# Designing a minibinder against a Latilactobacillus DUF910 family protein

The target is a DUF910 family protein from Latilactobacillus.

Target sequence: MRTLYDVQQLLKQFGVYVHVGKRLWDIELTSIELRHVYDAGLIDGKVYRDAKMVLVHEHRLEEKQTFNHELLEEKFK

Starting binder: QSEKEEALEALDEAEEIYEDEPTMLKYIKLIKKLVKKSSDEAVDKLLAAIIIILDYDEYYEDPEKAIKTIEEAIDKAFQ

Predicted starting complex, target first:
């Protein structure tokens, strides 16, 4: 399990479909739904740890990309 | 991959996330040392602490509760 796509495929097994249309928001909503699936006992703690680690990593990378883009736009206004 | 290797991978990611959070970094580094010295069976007992560390952002309103729960999970792992 390495990407947001992989976590989304995991959630689809439980009928959970996340697509908001912005990658950062898709990651955030996927994290919320992943926790619901874990709390419901549908996945064990090791699966949750691995999936959550991916989402935290993807969120950090996506935030950095968004922040860098905004910084460049502000610099060249 | 072994349970130890997967646990260490999660903790390495957490260490990057909380690089500016000294209290959380202290516990992450402690748990990494415990995982490195432990059998895979003992590492399974630390799973609750690792999950809380990965979910730490969701405890914004009560970070002391999150730290206490991590400490309890560590203590239980070595009873």
């Amino acid at each position: 399990m390495r990407t947001l796509y992989d976590v989304q495929q995991l959630l689809k097994q439980f009928g959970v479909y996340v697509h908001v249309g912005k990658r950062l928001w898709d990651i955030e909503l996927t994290s919320i739904e992943l926790r619901h699936v874990y709390d419901a006992g549908l996945i064990d703690g090791k699966v949750y740890r691995d999936a959550k680690m991916v989402l935290v990593h993807e969120h950090r990378l996506e935030e950095k990309q968004t922040f860098n883009h905004e910084l460049l736009e502000e610099k060249f206004k | 991959q072994s349970e130890k290797e997967e646990a260490l991978e999660a903790l390495d990611e957490a260490e990057e996330i909380y690089e500016d959070e000294p209290t959380m970094l202290k516990y992450i580094k402690l748990i990494k040392k415990l995982v490195k010295k432990s059998s895979d069976e003992a590492v399974d007992k630390l799973l609750a602490a690792i999950i809380i560390i990965l979910d730490y952002d969701e405890y914004y309103e009560d970070p002391e509760k999150a730290i206490k729960t991590i400490e309890e999970a560590i203590d239980k792992a070595f009873q």

No experimental data stand behind the structures or binding outcomes here; all are predictions.

## Helices 1 and 3 against the target

The first variant's Ile17Leu and Ile51Phe swaps severely compromise predicted affinity. In the starting design, our incumbent, binder Ile17 on helix 1 rests on target Val56, and Ile51 on helix 3 lies against target Gly45 and Tyr48. The variant cannot be placed reliably on the target. The phenyl ring may be too bulky, but either swap could be responsible.

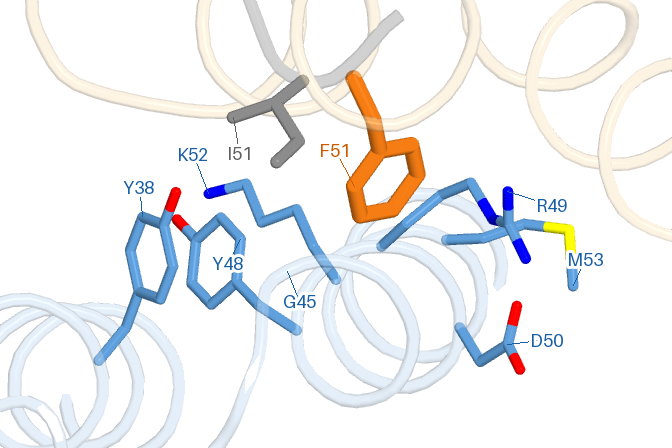
Ile51Phe overlaid on the earlier pose near target Gly45, Tyr48 and Arg49, with the old side chain gray, the new one orange and target residues blue. Here and below, any dashes link polar atoms that lie close in one sampled model; the text goes by what most predictions agree on, which may be fewer bonds.

Next is Leu47Ile, whose predicted binding is far weaker than the incumbent's. Binder Leu47, on helix 3, covers target Gly45, Lys46 and Arg49, and with isoleucine no convincing complex forms. The two side chains are the same size, so this patch probably cares about shape as well as hydrophobicity.

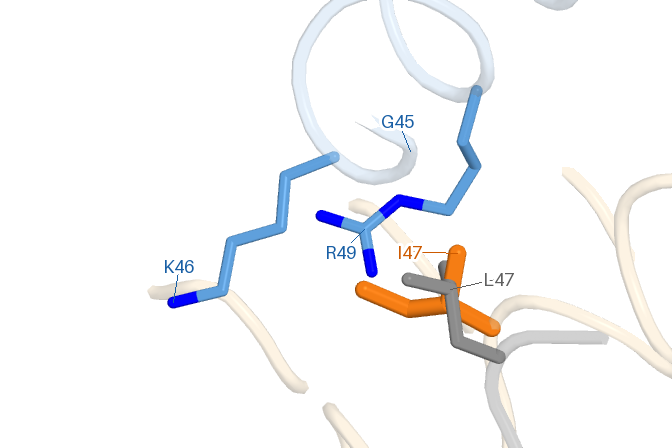
Leu47Ile beside target Gly45, Lys46 and Arg49.

Should Glu9Leu and Asp55Leu be made, recognition is expected to deteriorate sharply. Binder Glu9 touches target Met53, while Asp55 forms salt bridges with target Arg35 and Lys52 and a hydrogen bond to target Tyr48. Leucine cannot supply those polar bonds, which could explain why the binding mode becomes uncertain, though Glu9Leu may contribute.

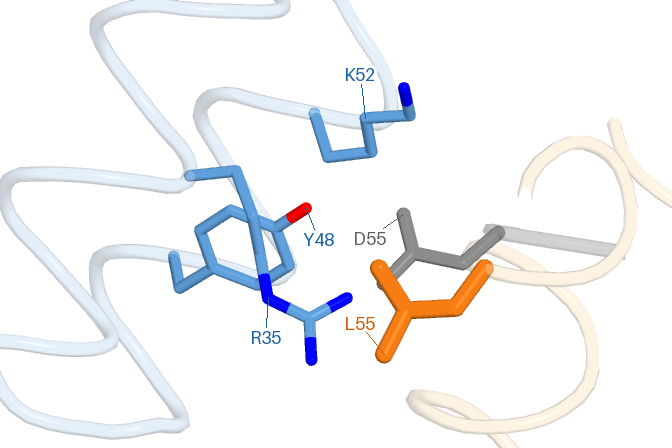
Asp55Leu overlaid on the earlier pose, with target Arg35, Tyr48 and Lys52.

The Ala7Leu swap on helix 1 cuts modelled affinity drastically. Binder Ala7 only grazes target Arg49, and the leucine variant has no dependable placement. A light contact need not mean spare room, and the larger side chain may crowd the arginine.

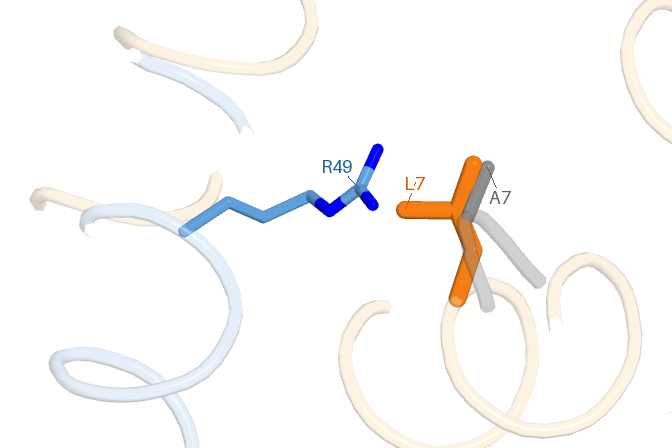
Ala7Leu overlaid on the earlier pose beside target Arg49.

For Glu3Met with Asp55Glu, computed binding is much weaker than the incumbent's. Methionine removes the charge that pairs binder Glu3 with target Lys46 and Arg49. Glutamate at 55 keeps its charge but adds a carbon, possibly misaligning it with target Arg35, Tyr48 and Lys52. No trustworthy complex emerges, and the two effects cannot be separated.

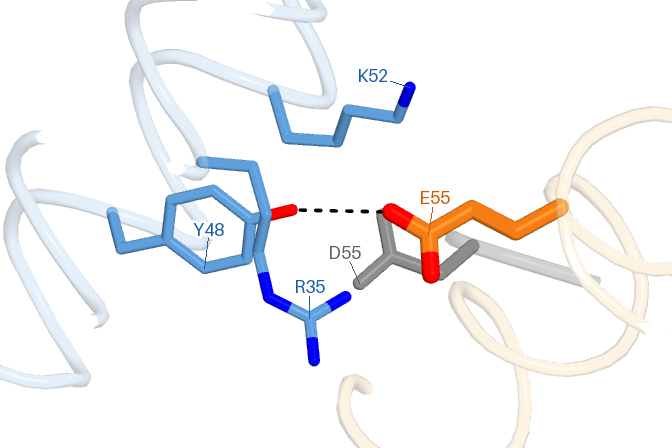
Asp55Glu among target Arg35, Tyr48 and Lys52.

Make Glu58Ala, and predicted recognition continues about unaltered. Binder Glu58 on helix 3 gives up its salt bridge to target Arg35, alanine finds no lasting partner, and binder Asp55 loses its bridge to target Lys52. These pairings seem dispensable here, perhaps because water competes for the charges. The swap is not kept.

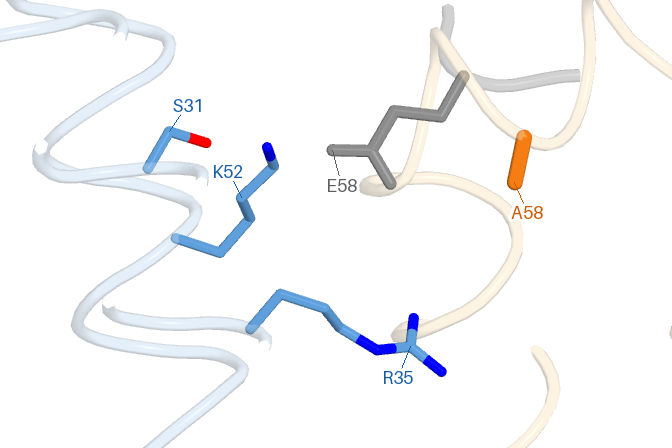
Glu58Ala with target Ser31, Arg35 and Lys52.

The Asp44Pro swap badly compromises predicted affinity. Binder Asp44 pairs with target Lys46, whereas the proline variant cannot be positioned with confidence. Proline removes the negative charge and restricts the backbone of helix 3, and either could matter.

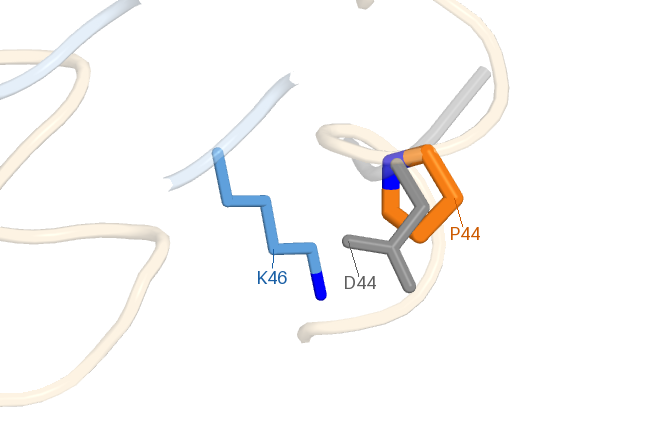
Asp44Pro overlaid on the earlier pose near target Lys46.

## Helices 2 and 4, behind the binding face

With Ile31Val and Thr69Asn, modelled binding is stronger, and this variant becomes the incumbent. These binder positions, on helices 2 and 4 respectively, have no persistent contact with the target before or after. Elsewhere, binder Glu58 trades its bridge to target Arg35 for a hydrogen bond to target Ser31, binder Tyr59 settles against that arginine, and binder Asp55 loses its bridge to target Lys52. The contacts do not clearly explain the gain, and neither swap can claim it alone.

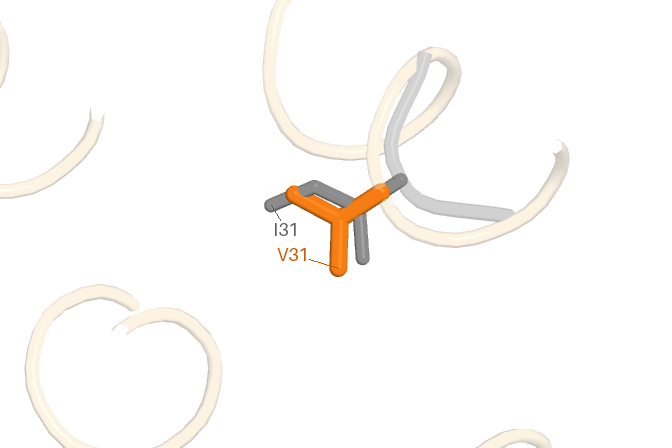
Ile31Val, with no target residue close enough to draw.

## The surface around target Met53

Should Ala10Ile and Leu54Ala be made together, predicted recognition deteriorates steeply. Binder Ala10 sits against target Arg49 and Met53, and Leu54 also leans on that arginine. The pair adds bulk to helix 1 while removing it from helix 3, and leaves no credible bound arrangement. This variant alone cannot say which swap is responsible.

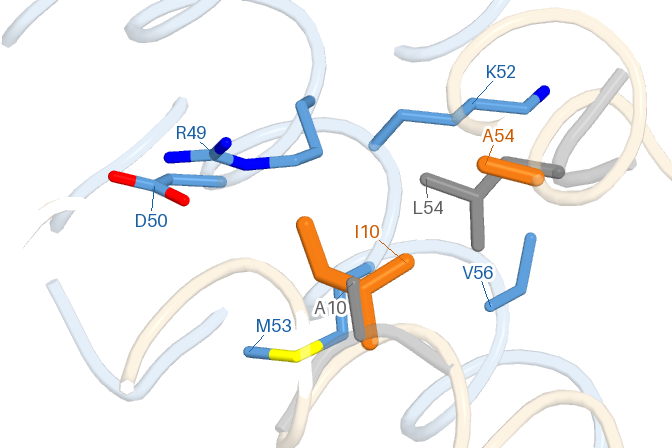
Leu54Ala and Ala10Ile overlaid on the earlier pose near target Arg49, Lys52 and Met53.

The Leu54Ala swap by itself greatly boosts predicted affinity and gives the new incumbent. Where leucine touched target Arg49, alanine nestles against target Lys52 and Met53. Binder Ala14 now reaches target Met53, and binder Glu16 and Ile17 reach target His57. The gain comes despite binder Glu3 losing its bridge to target Arg49, and Glu13 and Glu16 losing their hold on target Arg60.

The smaller side chain probably lets both helices seat more snugly. The result also points to Ala10Ile as the damaging swap in the previous pair, at least alongside Ala54.

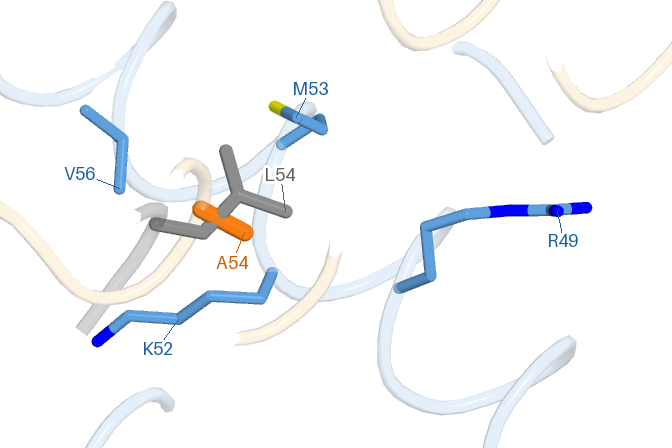
Leu54Ala with target Arg49, Lys52, Met53 and Val56.

## Along the target helix from Gly45 to Arg60

For Glu16Lys with Tyr18Phe, computed binding is far weaker than the incumbent's. Binder Glu16 rests on target His57, but lysine makes no stable contact, and binder Glu13 slips off target Met53. Phenylalanine preserves the packing of binder Tyr18 on target Arg60. A positive charge near that arginine is a plausible cause, although the missing tyrosine hydroxyl is not ruled out.

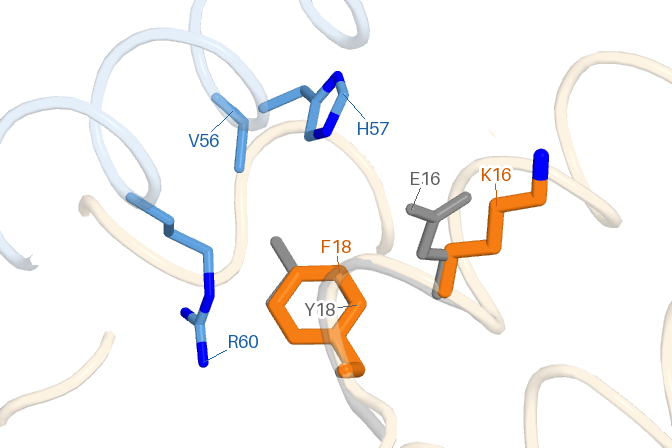
Tyr18Phe and Glu16Lys near target Val56, His57 and Arg60.

Try Leu47Ile on this incumbent, and recognition is predicted to fall sharply again. Isoleucine still touches target Gly45 and Lys46 but misses Arg49, suggesting that branching next to the backbone puts the bulk in a less useful place. Binder Glu16 also leaves target His57, and binder Asp57 switches its salt bridge from target Arg60 to Lys52.

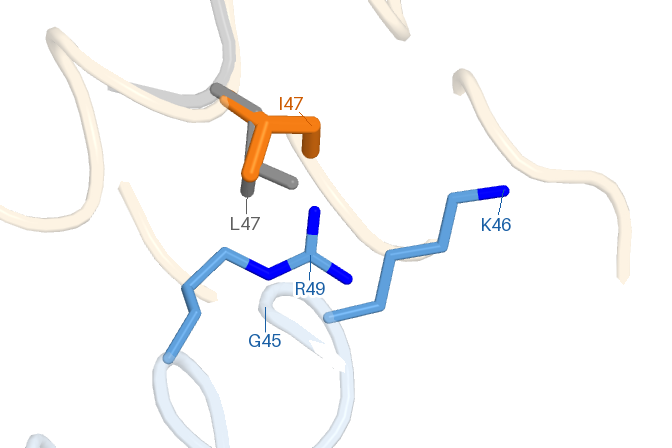
Leu47Ile against target Gly45, Lys46 and Arg49.

The Asp57Ser and Glu58Lys swaps heavily compromise modelled affinity. In the incumbent, these helix 3 acids pair with target Arg60 and Lys52 respectively, and the variant has no well-defined docking. Removing one negative charge and reversing its neighbour probably suits this basic surface poorly, though their separate costs are unknown.

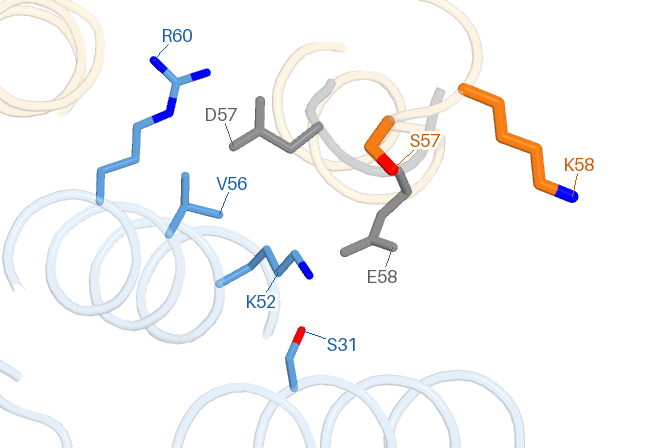
Glu58Lys and Asp57Ser overlaid on the earlier pose, with target Ser31, Lys52, Val56 and Arg60.

Next comes Glu13Ser, whose predicted binding is weaker than the incumbent's. Binder Glu13 lies across target Met53 and His57 and hydrogen bonds to the histidine. Serine seems too short for that job and merely brushes the methionine. Binder Glu16 also loses target His57, while binder Glu21 and Asp57 release target Arg60, the aspartate turning to target Lys52.

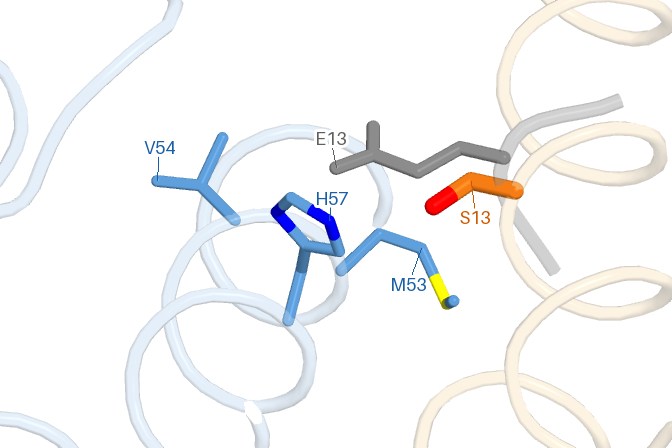
Glu13Ser beside target Met53, Val54 and His57.

Should Ala54Asp be made, expected recognition deteriorates greatly. Binder Ala54 fits against target Lys52 and Met53, and aspartate leaves no reliable complex. Despite the nearby lysine, the likely problem is forcing a larger, charged group into a close contact where it must shed water.

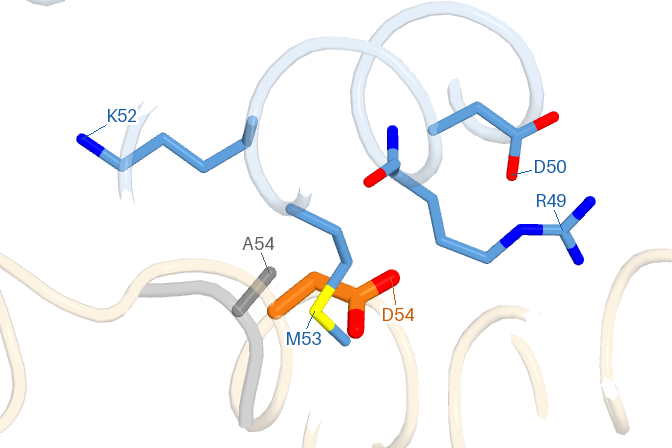
Ala54Asp overlaid on the earlier pose among target Arg49, Asp50, Lys52 and Met53.

The Asp57Val swap strongly reduces predicted affinity. Valine cannot reproduce the salt bridge from binder Asp57 to target Arg60, and the variant's placement becomes uncertain. The charge probably matters, although valine's modest helix preference could add to the cost.

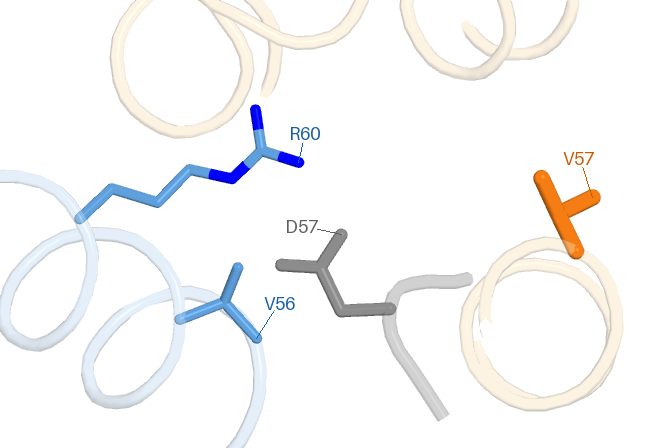
Asp57Val overlaid on the earlier pose near target Val56 and Arg60.

With Ile17Thr, modelled binding is far weaker than the incumbent's. Binder Ile17 spans target Met53, Val56, His57 and Arg60. Threonine retains only the packing on target Val56 and the backbone hydrogen bond to target Arg60, so it appears too small and polar for this patch. Binder Glu16 also parts from target His57, and binder Asp57 moves from target Arg60 to Lys52.

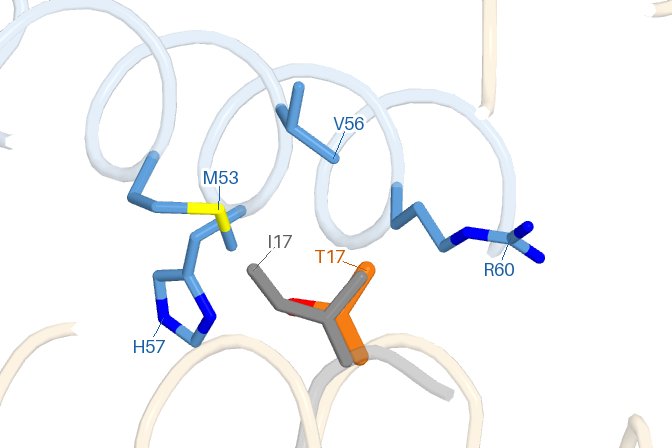
Ile17Thr with target Met53, Val56, His57 and Arg60.

Make Ile51Leu, and computed recognition drops steeply. Binder Ile51 contacts target Gly45 and Tyr48, whereas leucine keeps the glycine but exchanges the tyrosine for target Arg49. The bridge from binder Asp57 to target Arg60 also disappears. Isoleucine's shape seems better matched to the tyrosine ring.

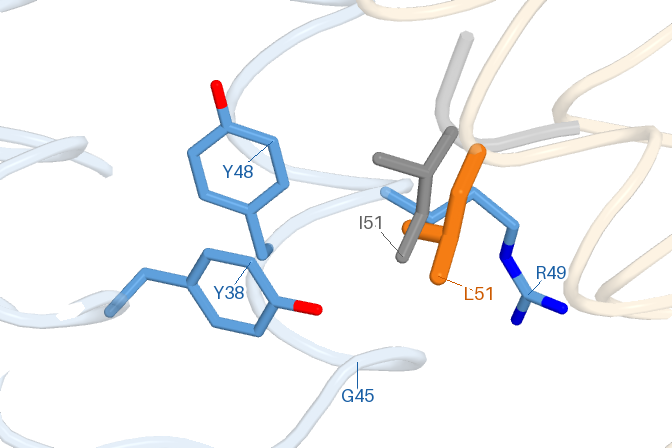
Ile51Leu near target Tyr38, Gly45, Tyr48 and Arg49.

The Leu47Gln swap severely compromises predicted affinity. Glutamine keeps leucine's contacts with target Lys46 and Arg49 and adds a hydrogen bond to the arginine, but leaves target Gly45. Binder Asp55 and Asp57 gain bridges to target Lys52, while binder Glu6, Glu13 and Glu16 lose contacts with target Arg49, Met53 and His57 respectively. The new polar bonds apparently cannot replace leucine's nonpolar fit.

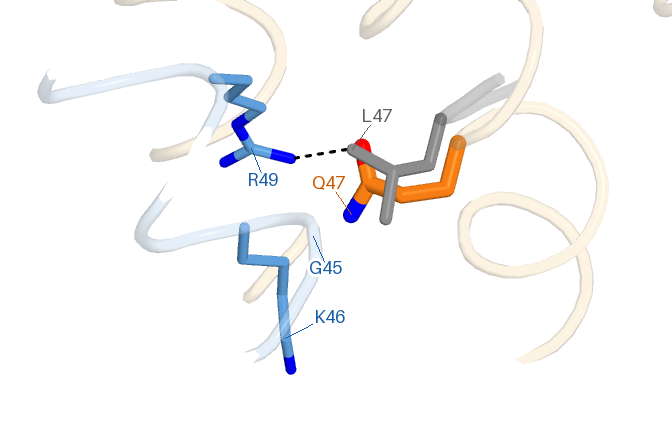
Leu47Gln beside target Gly45, Lys46 and Arg49.

## The interface as a whole

The best design carries Ile31Val, Leu54Ala and Thr69Asn, and is predicted to bind far better than the start, with a confidently modelled interface.

Final binder: QSEKEEALEALDEAEEIYEDEPTMLKYIKLVKKLVKKSSDEAVDKLLAAIIIIADYDEYYEDPEKAIKNIEEAIDKAFQ

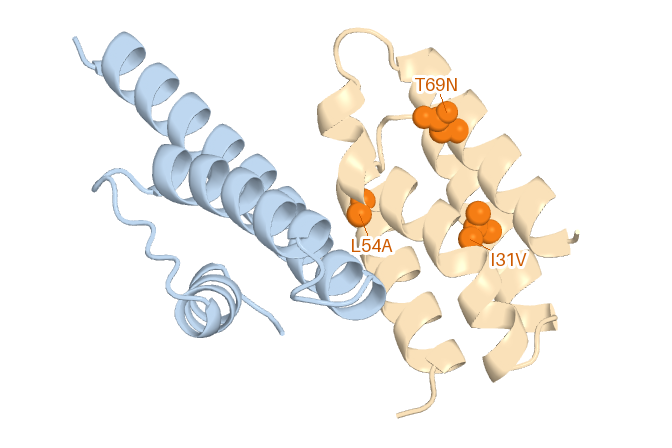
The final complex, with the target pale blue, the binder pale orange and the side chains changed by Ile31Val, Leu54Ala and Thr69Asn as orange spheres.

The predictions favor closely fitted nonpolar side chains on binder helices 1 and 3. Ile17 covers the patch around target Val56, Leu47 reaches from target Gly45 to Arg49, and Ile51 meets target Tyr48. Alanine is preferred to the larger residues tried at binder positions 7, 10 and 54, near target Arg49 and Met53.

Around that core, the models favor acids facing a largely basic surface. The clearest cases are binder Asp57 opposite target Arg60 and binder Glu13 opposite target His57. Binder Glu3, Glu16, Asp44 and Asp55 look worth keeping too, though that evidence comes from paired swaps or a proline. Binder Glu58 tolerates alanine in the starting design.

For predicted binding, avoid extra bulk at those alanines, polar replacements at binder positions 17, 47 and 54, and probably lysines in place of the interface acids. Leucine and isoleucine are not interchangeable here: the models prefer leucine at binder position 47 and isoleucine at 51.